Designing a minibinder against a bacterial FeoA-like domain

A helical methionine, with its long, flexible, nonpolar side chain, marks this site on a bacterial ferrous iron transporter FeoA-like domain-containing protein. The site also takes in a strand edge and several charged residues.

The target sequence is: MDLLMAPTGKIMRIIKIKLDGEQKKQLANMGFVENANITVLTENTGNIIVNVKDSRVGIGKDIAQRIIVVPE

The 87-residue starting binder is: MSEEVIYEDENFIVRAEPQGDGSRVLKFVVKSKKTGEESIMFIWYDEESKKFLYAYVGPLVKPIDDKLVEELIRKAREIFRREFGLR

Modelled complex:
């Protein structure tokens, strides 16, 4: 499922990131890499707040749809 | 030094960091006037979806609302139009 569909508070694991190039590298620097744990904390109108790499990160919903996760 | 204030209201001041060579990822530093805390917003134009994509890191996750995001996207489009020929 994509990350936007993930239930809040559930620990998920990233299995695929549907971005490439500089943009993928930038997300990787924030902790968005395959096999990383990620938890959706809050959903706003245009973005979500997640916990990844022990940090809180806000991402737009369009990025969230590009991050494929499964339950841990 | 080359950081430009691109947006300011009663709650926030936002500066654009200078672009690195060839980088198409914009970096906006968002500072809360209330707390002094800073967050960094990374934003770029995605050709596939024809939308600006963004992520931000730092303690300001809750206060950065949709209205502020919309303003910053407008500024990003101006920068992309100027620097990269976006229409």

All structures and binding outcomes here are computational predictions, and none comes from an assay. At the start, the binder's fifth strand pairs with the backbone of target Gly58 and Gly60, and its side chains reach target Met30. Each trial mutates the best binder so far, called the reference, and is compared with it.

Problem. Label the L53M variant as a gain, a loss or neutral for predicted binding.

Solution. Gain. On the fifth strand, binder Leu53 rests against target Asp62 and Ile63. Methionine keeps both and reaches target Arg66, while binder Trp44 picks up target Leu27 and binder Val57 leaves target Met30. The longer, unbranched chain may fit this helix better. L53M joins the reference.

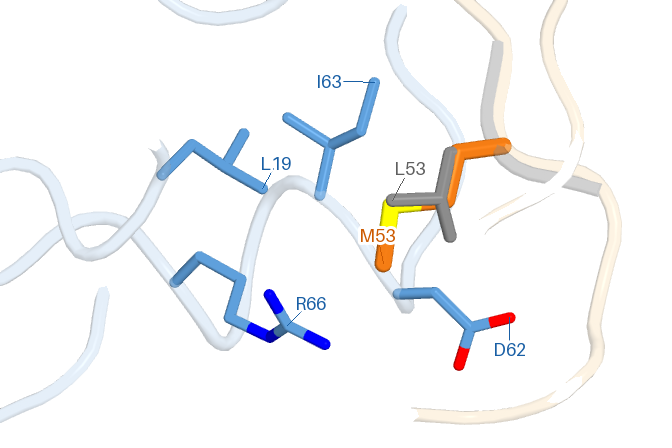
L53M, with the old side chain gray, the new one orange, and target Leu19, Asp62, Ile63 and Arg66 blue. The close-ups each come from a single predicted structure, whose polar contacts are dashed; the description keeps to bonds found in a majority of the models.

Problem. What is your verdict on A55L: a help, a hindrance or neither for modelled binding?

Solution. A hindrance. Binder Ala55, on the same strand, touches target Met30. Leucine adds target Leu27 and Ile59, but binder Trp44 loses its hold on that same Leu27. The extra bulk probably crowds the interface, so more contacts need not mean a better fit.

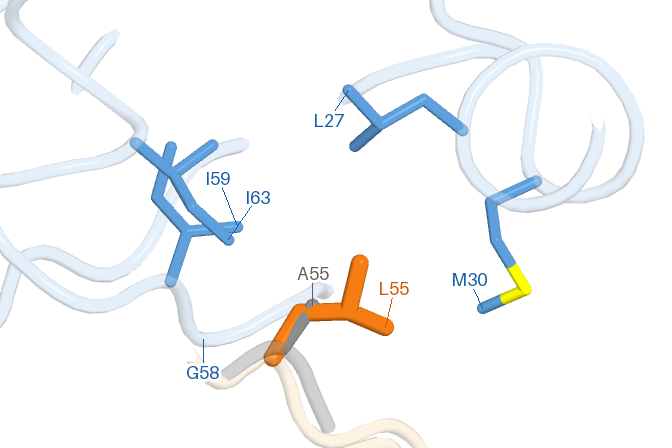
A55L with target Leu27, Met30, Gly58, Ile59 and Ile63.

Problem. Is S23K expected to strengthen binding?

Solution. No, it is predicted to weaken it greatly. Binder Ser23, in a loop, hydrogen-bonds to target Glu22. Lysine offers a complementary charge, but the variant cannot be placed reliably on the target, so its contacts are unknown. Perhaps the loop needs serine's short reach.

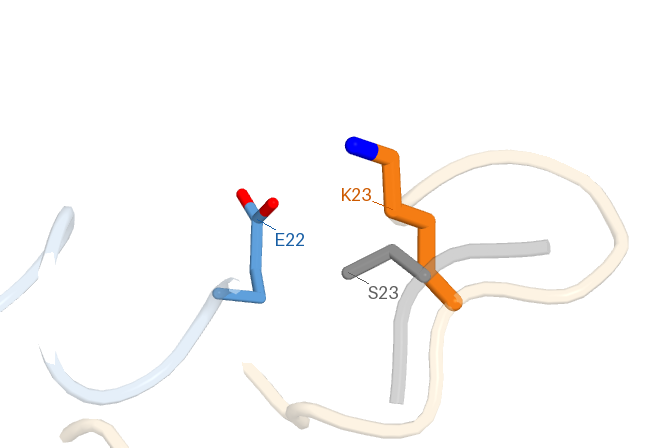
S23K with target Glu22.

Problem. Would T35S+K50G be a gain or a loss for computed binding?

Solution. Neither one. Binder Thr35, in a loop, and Lys50, on the fifth strand, make no lasting target contact, nor do their replacements. Binder Val57 regains target Met30 without evident benefit, and the reference stands.

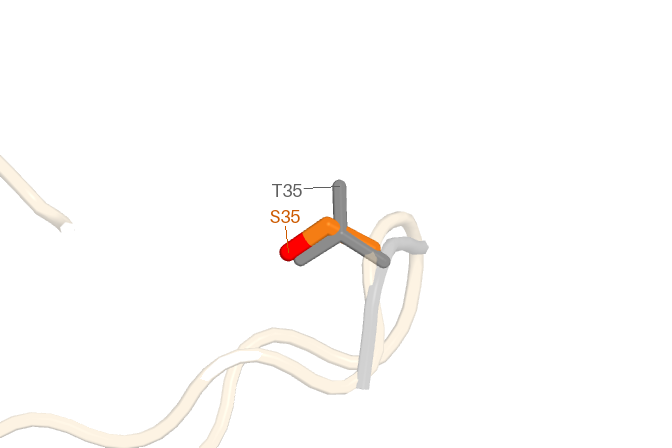
T35S, with no target residue near enough to draw.

Problem. Label R24M as a gain, a loss or neutral for predicted binding.

Solution. Loss, and a large one. Binder loop residue Arg24 hydrogen-bonds to target Glu22 through its backbone, and so does methionine. Binder Val61 and Asp66 even gain contacts with target Val57 and Asn47, respectively. The contacts do not explain the loss, though removing a positive charge near the glutamate may matter.

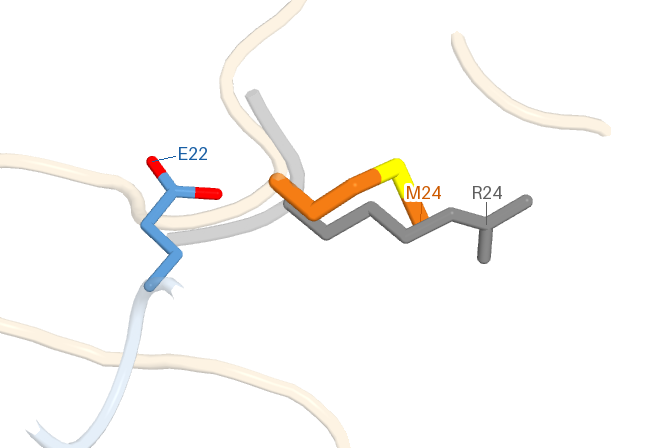
R24M with target Glu22.

Problem. Your verdict on V57T: a help, a hindrance or neither for modelled binding?

Solution. A help. The binder's fifth-strand Val57 touches the target's own Val57. Threonine instead meets target Met30 and hydrogen-bonds to the backbone of target Arg56, while binder Asp66 adds bonds to target Asn47 and the Thr45 backbone. A hydroxyl on a valine-shaped side chain plausibly suits this partly polar strand edge. V57T is carried forward.

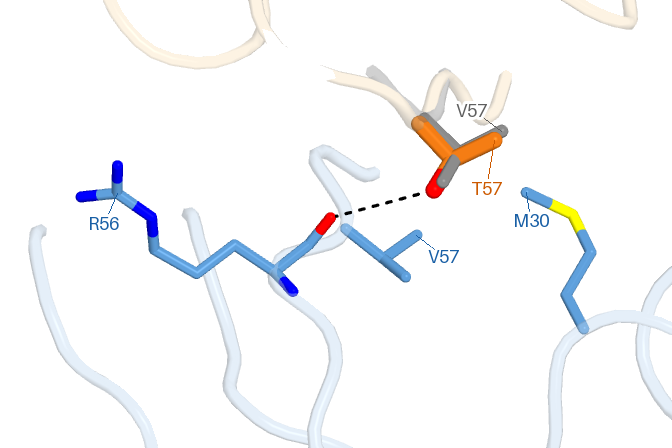
V57T with target Met30, Arg56 and Val57.

Problem. Is V25I likely to strengthen predicted binding?

Solution. Yes, likely. Binder loop residue Val25 touches only target Glu22, whereas isoleucine also reaches Gln23 and Gln26 on that helix. The added carbon seems to improve packing, although binder Asp66 drops its bond to target Asn47. V25I enters the reference.

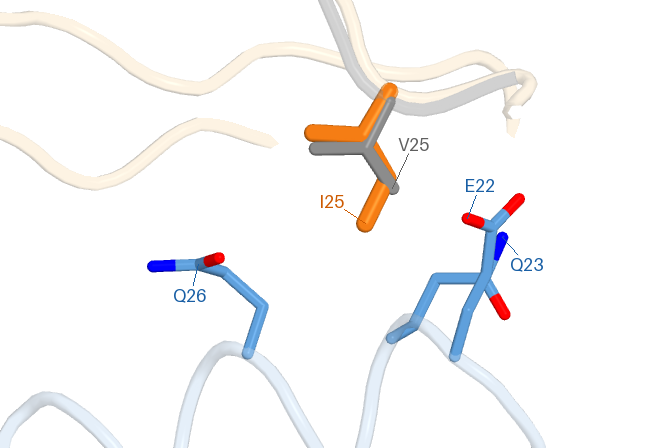
V25I with target Glu22, Gln23 and Gln26.

Problem. On this reference, would R24M be a gain or a loss for computed binding?

Solution. A loss. The backbone bond to target Glu22 again survives, but binder Ile25 slips off target Gln23. Two losses on different backgrounds suggest that arginine contributes through its charge or by shaping the loop.

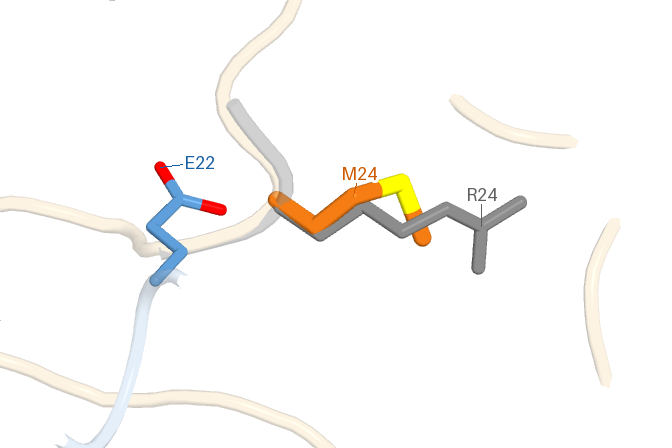
R24M beside target Glu22.

Problem. Label S23Y+Y56H as a gain, a loss or neutral for predicted binding.

Solution. Loss, by a wide margin. In the binder's loop, Tyr23 leans on target Glu22 without serine's hydrogen bond. On its fifth strand, His56 keeps the pairing with target Gly58 but lacks tyrosine's bond to target Asn47. Binder Ile25 and Trp44 also lose target Gln26 and Leu27, respectively. Either mutation, or both, could be responsible.

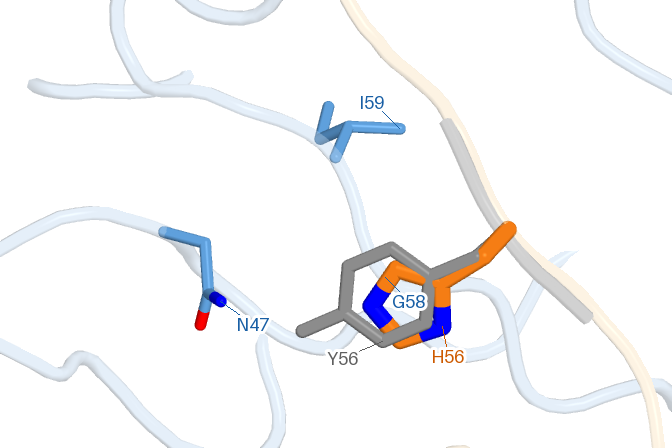
Y56H with target Asn47, Gly58 and Ile59.

Problem. How would you judge K62E+P63E: a help, a hindrance or neither for modelled binding?

Solution. A help. Binder loop residue Lys62 only grazes target Ile49, while glutamate lies against target Arg56 and forms a salt bridge. Binder position 63 has no stable contact before or after, and binder Asp66 trades the target's Gly46 backbone for Asn47. The charge pair is a plausible cause, but neither mutation is tested alone. Both are kept.

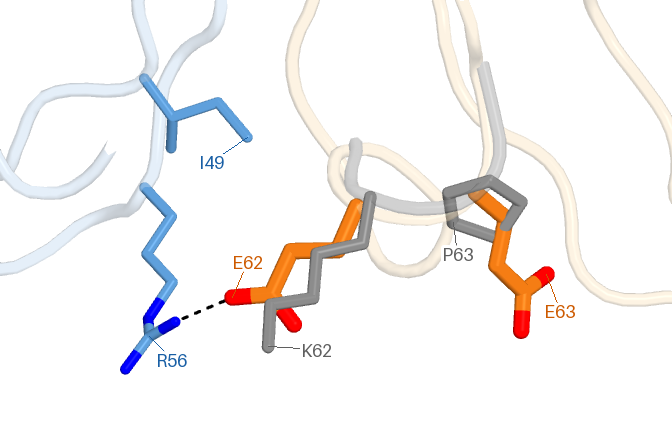
K62E+P63E with target Ile49 and Arg56.

Problem. Is G20D expected to strengthen binding?

Solution. No, it is probably neutral. Neither glycine nor aspartate at this binder loop position engages the target, so the new charge apparently finds no partner. The reference is unchanged.

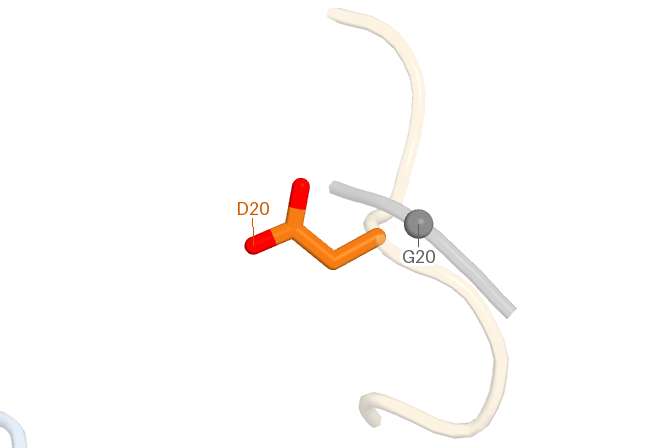
G20D, with no target residue close enough to show.

Problem. Would Y54F be a gain or a loss for computed binding?

Solution. Neither one. Binder Tyr54, on the fifth strand, hydrogen-bonds to the backbone of target Gly46. Phenylalanine gives that up but still touches target Asn47, pairs with Gly60 and adds Ile59. Binder Asp66 loses its bond to target Asn47. The hydroxyl appears dispensable, though tyrosine stays.

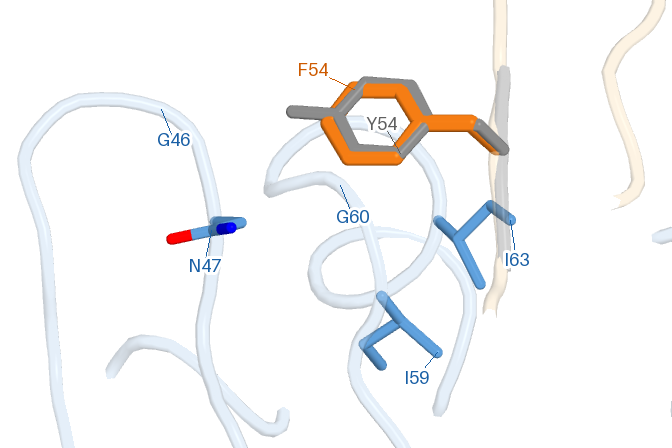
Y54F with target Gly46, Asn47, Ile59, Gly60 and Ile63.

Problem. Label D9N as a gain, a loss or neutral for predicted binding.

Solution. Neutral. Binder Asp9 sits in a loop without persistent target contact, as does asparagine, so this charge seems unimportant here. The mutation is not kept.

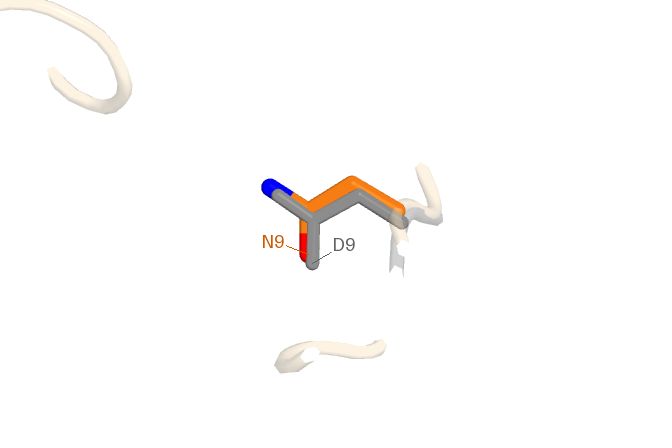
D9N, with no target residue within drawing distance.

Problem. Your verdict on S23H: a help, a hindrance or neither for modelled binding?

Solution. A hindrance. Histidine merely brushes target Glu22, where serine makes a hydrogen bond. Binder Arg24 also loses its backbone bond to that glutamate, and binder Trp44 leaves target Leu27. As may happen with lysine and tyrosine, a larger side chain seems to unsettle the loop.

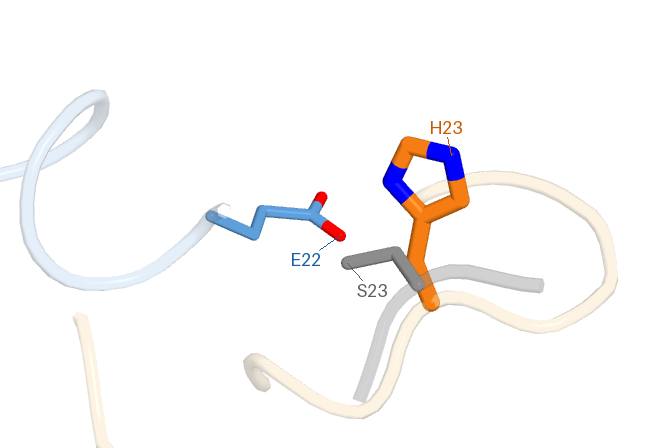
S23H with target Glu22.

Problem. Is I40V likely to strengthen predicted binding?

Solution. No, it is probably neutral. On the binder's fourth strand, neither Ile40 nor valine holds a target contact. Binder Thr57 regains its apparently intermittent bond to the target's Arg56 backbone, but the reference stays as it is.

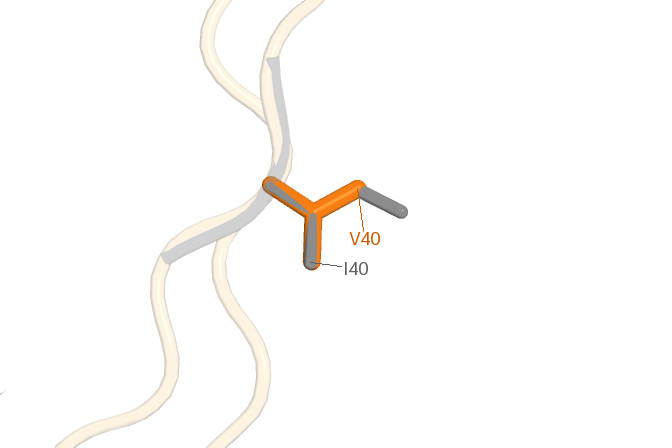
I40V, with no target residue near enough to appear.

Problem. Would Y54Q be a gain or a loss for computed binding?

Solution. Neither one. Glutamine keeps the backbone pairing with target Gly60 and hydrogen-bonds to target Asn47 in place of Gly46. Neighbours adjust: binder Tyr56 now touches target Asn47 without bonding to it, and binder Asp66 exchanges a bond to target Thr45 for one to the Gly46 backbone. Together with Y54F, this suggests that the backbone matters more here than the side chain. Tyrosine remains.

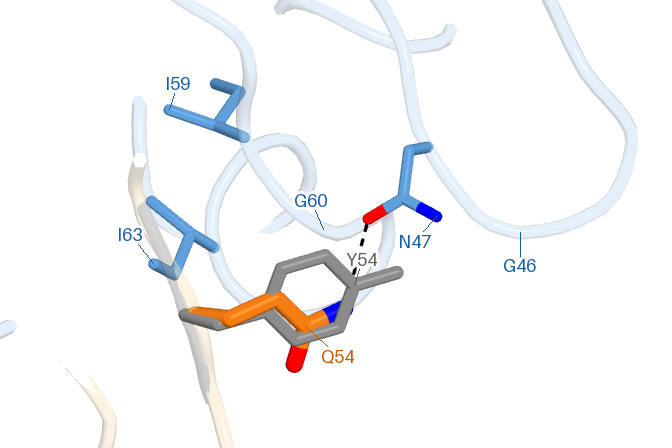
Y54Q with target Gly46, Asn47, Ile59, Gly60 and Ile63.

The best design carries V25I+L53M+V57T+K62E+P63E. It is predicted to bind far better than the start, with a confidently modelled interface.

Its sequence is: MSEEVIYEDENFIVRAEPQGDGSRILKFVVKSKKTGEESIMFIWYDEESKKFMYAYTGPLVEEIDDKLVEELIRKAREIFRREFGLR

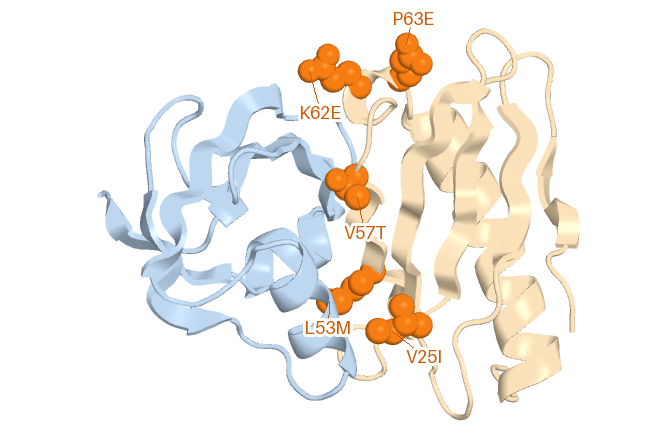
The final complex, with the target pale blue, the binder pale orange and side chains that differ from the start as orange spheres.

What does this target want? The predictions favor a binder strand whose positions 54 and 56 pair with target Gly60 and Gly58, with tyrosine, phenylalanine or glutamine all acceptable at 54. Around target Met30 they favor a small Ala55 and a hydroxyl-bearing Thr57 in the binder, and against target Asp62, Ile63 and Arg66, a flexible binder Met53. Binder Phe42 and Trp44 add aromatic packing, while binder Asp46 and Glu48 form salt bridges with target Arg66, and binder Lys51 with target Asp62, though no trial tests these.

At target Glu22, the predictions favor a binder loop with a short, polar Ser23, a positive Arg24 and a nonpolar Ile25. Near target Arg56 they favor an acidic binder Glu62, tested only together with Glu63. They disfavor bulk at binder positions 23 and 55 and methionine at 24, and show little benefit from the mutations tried away from the interface.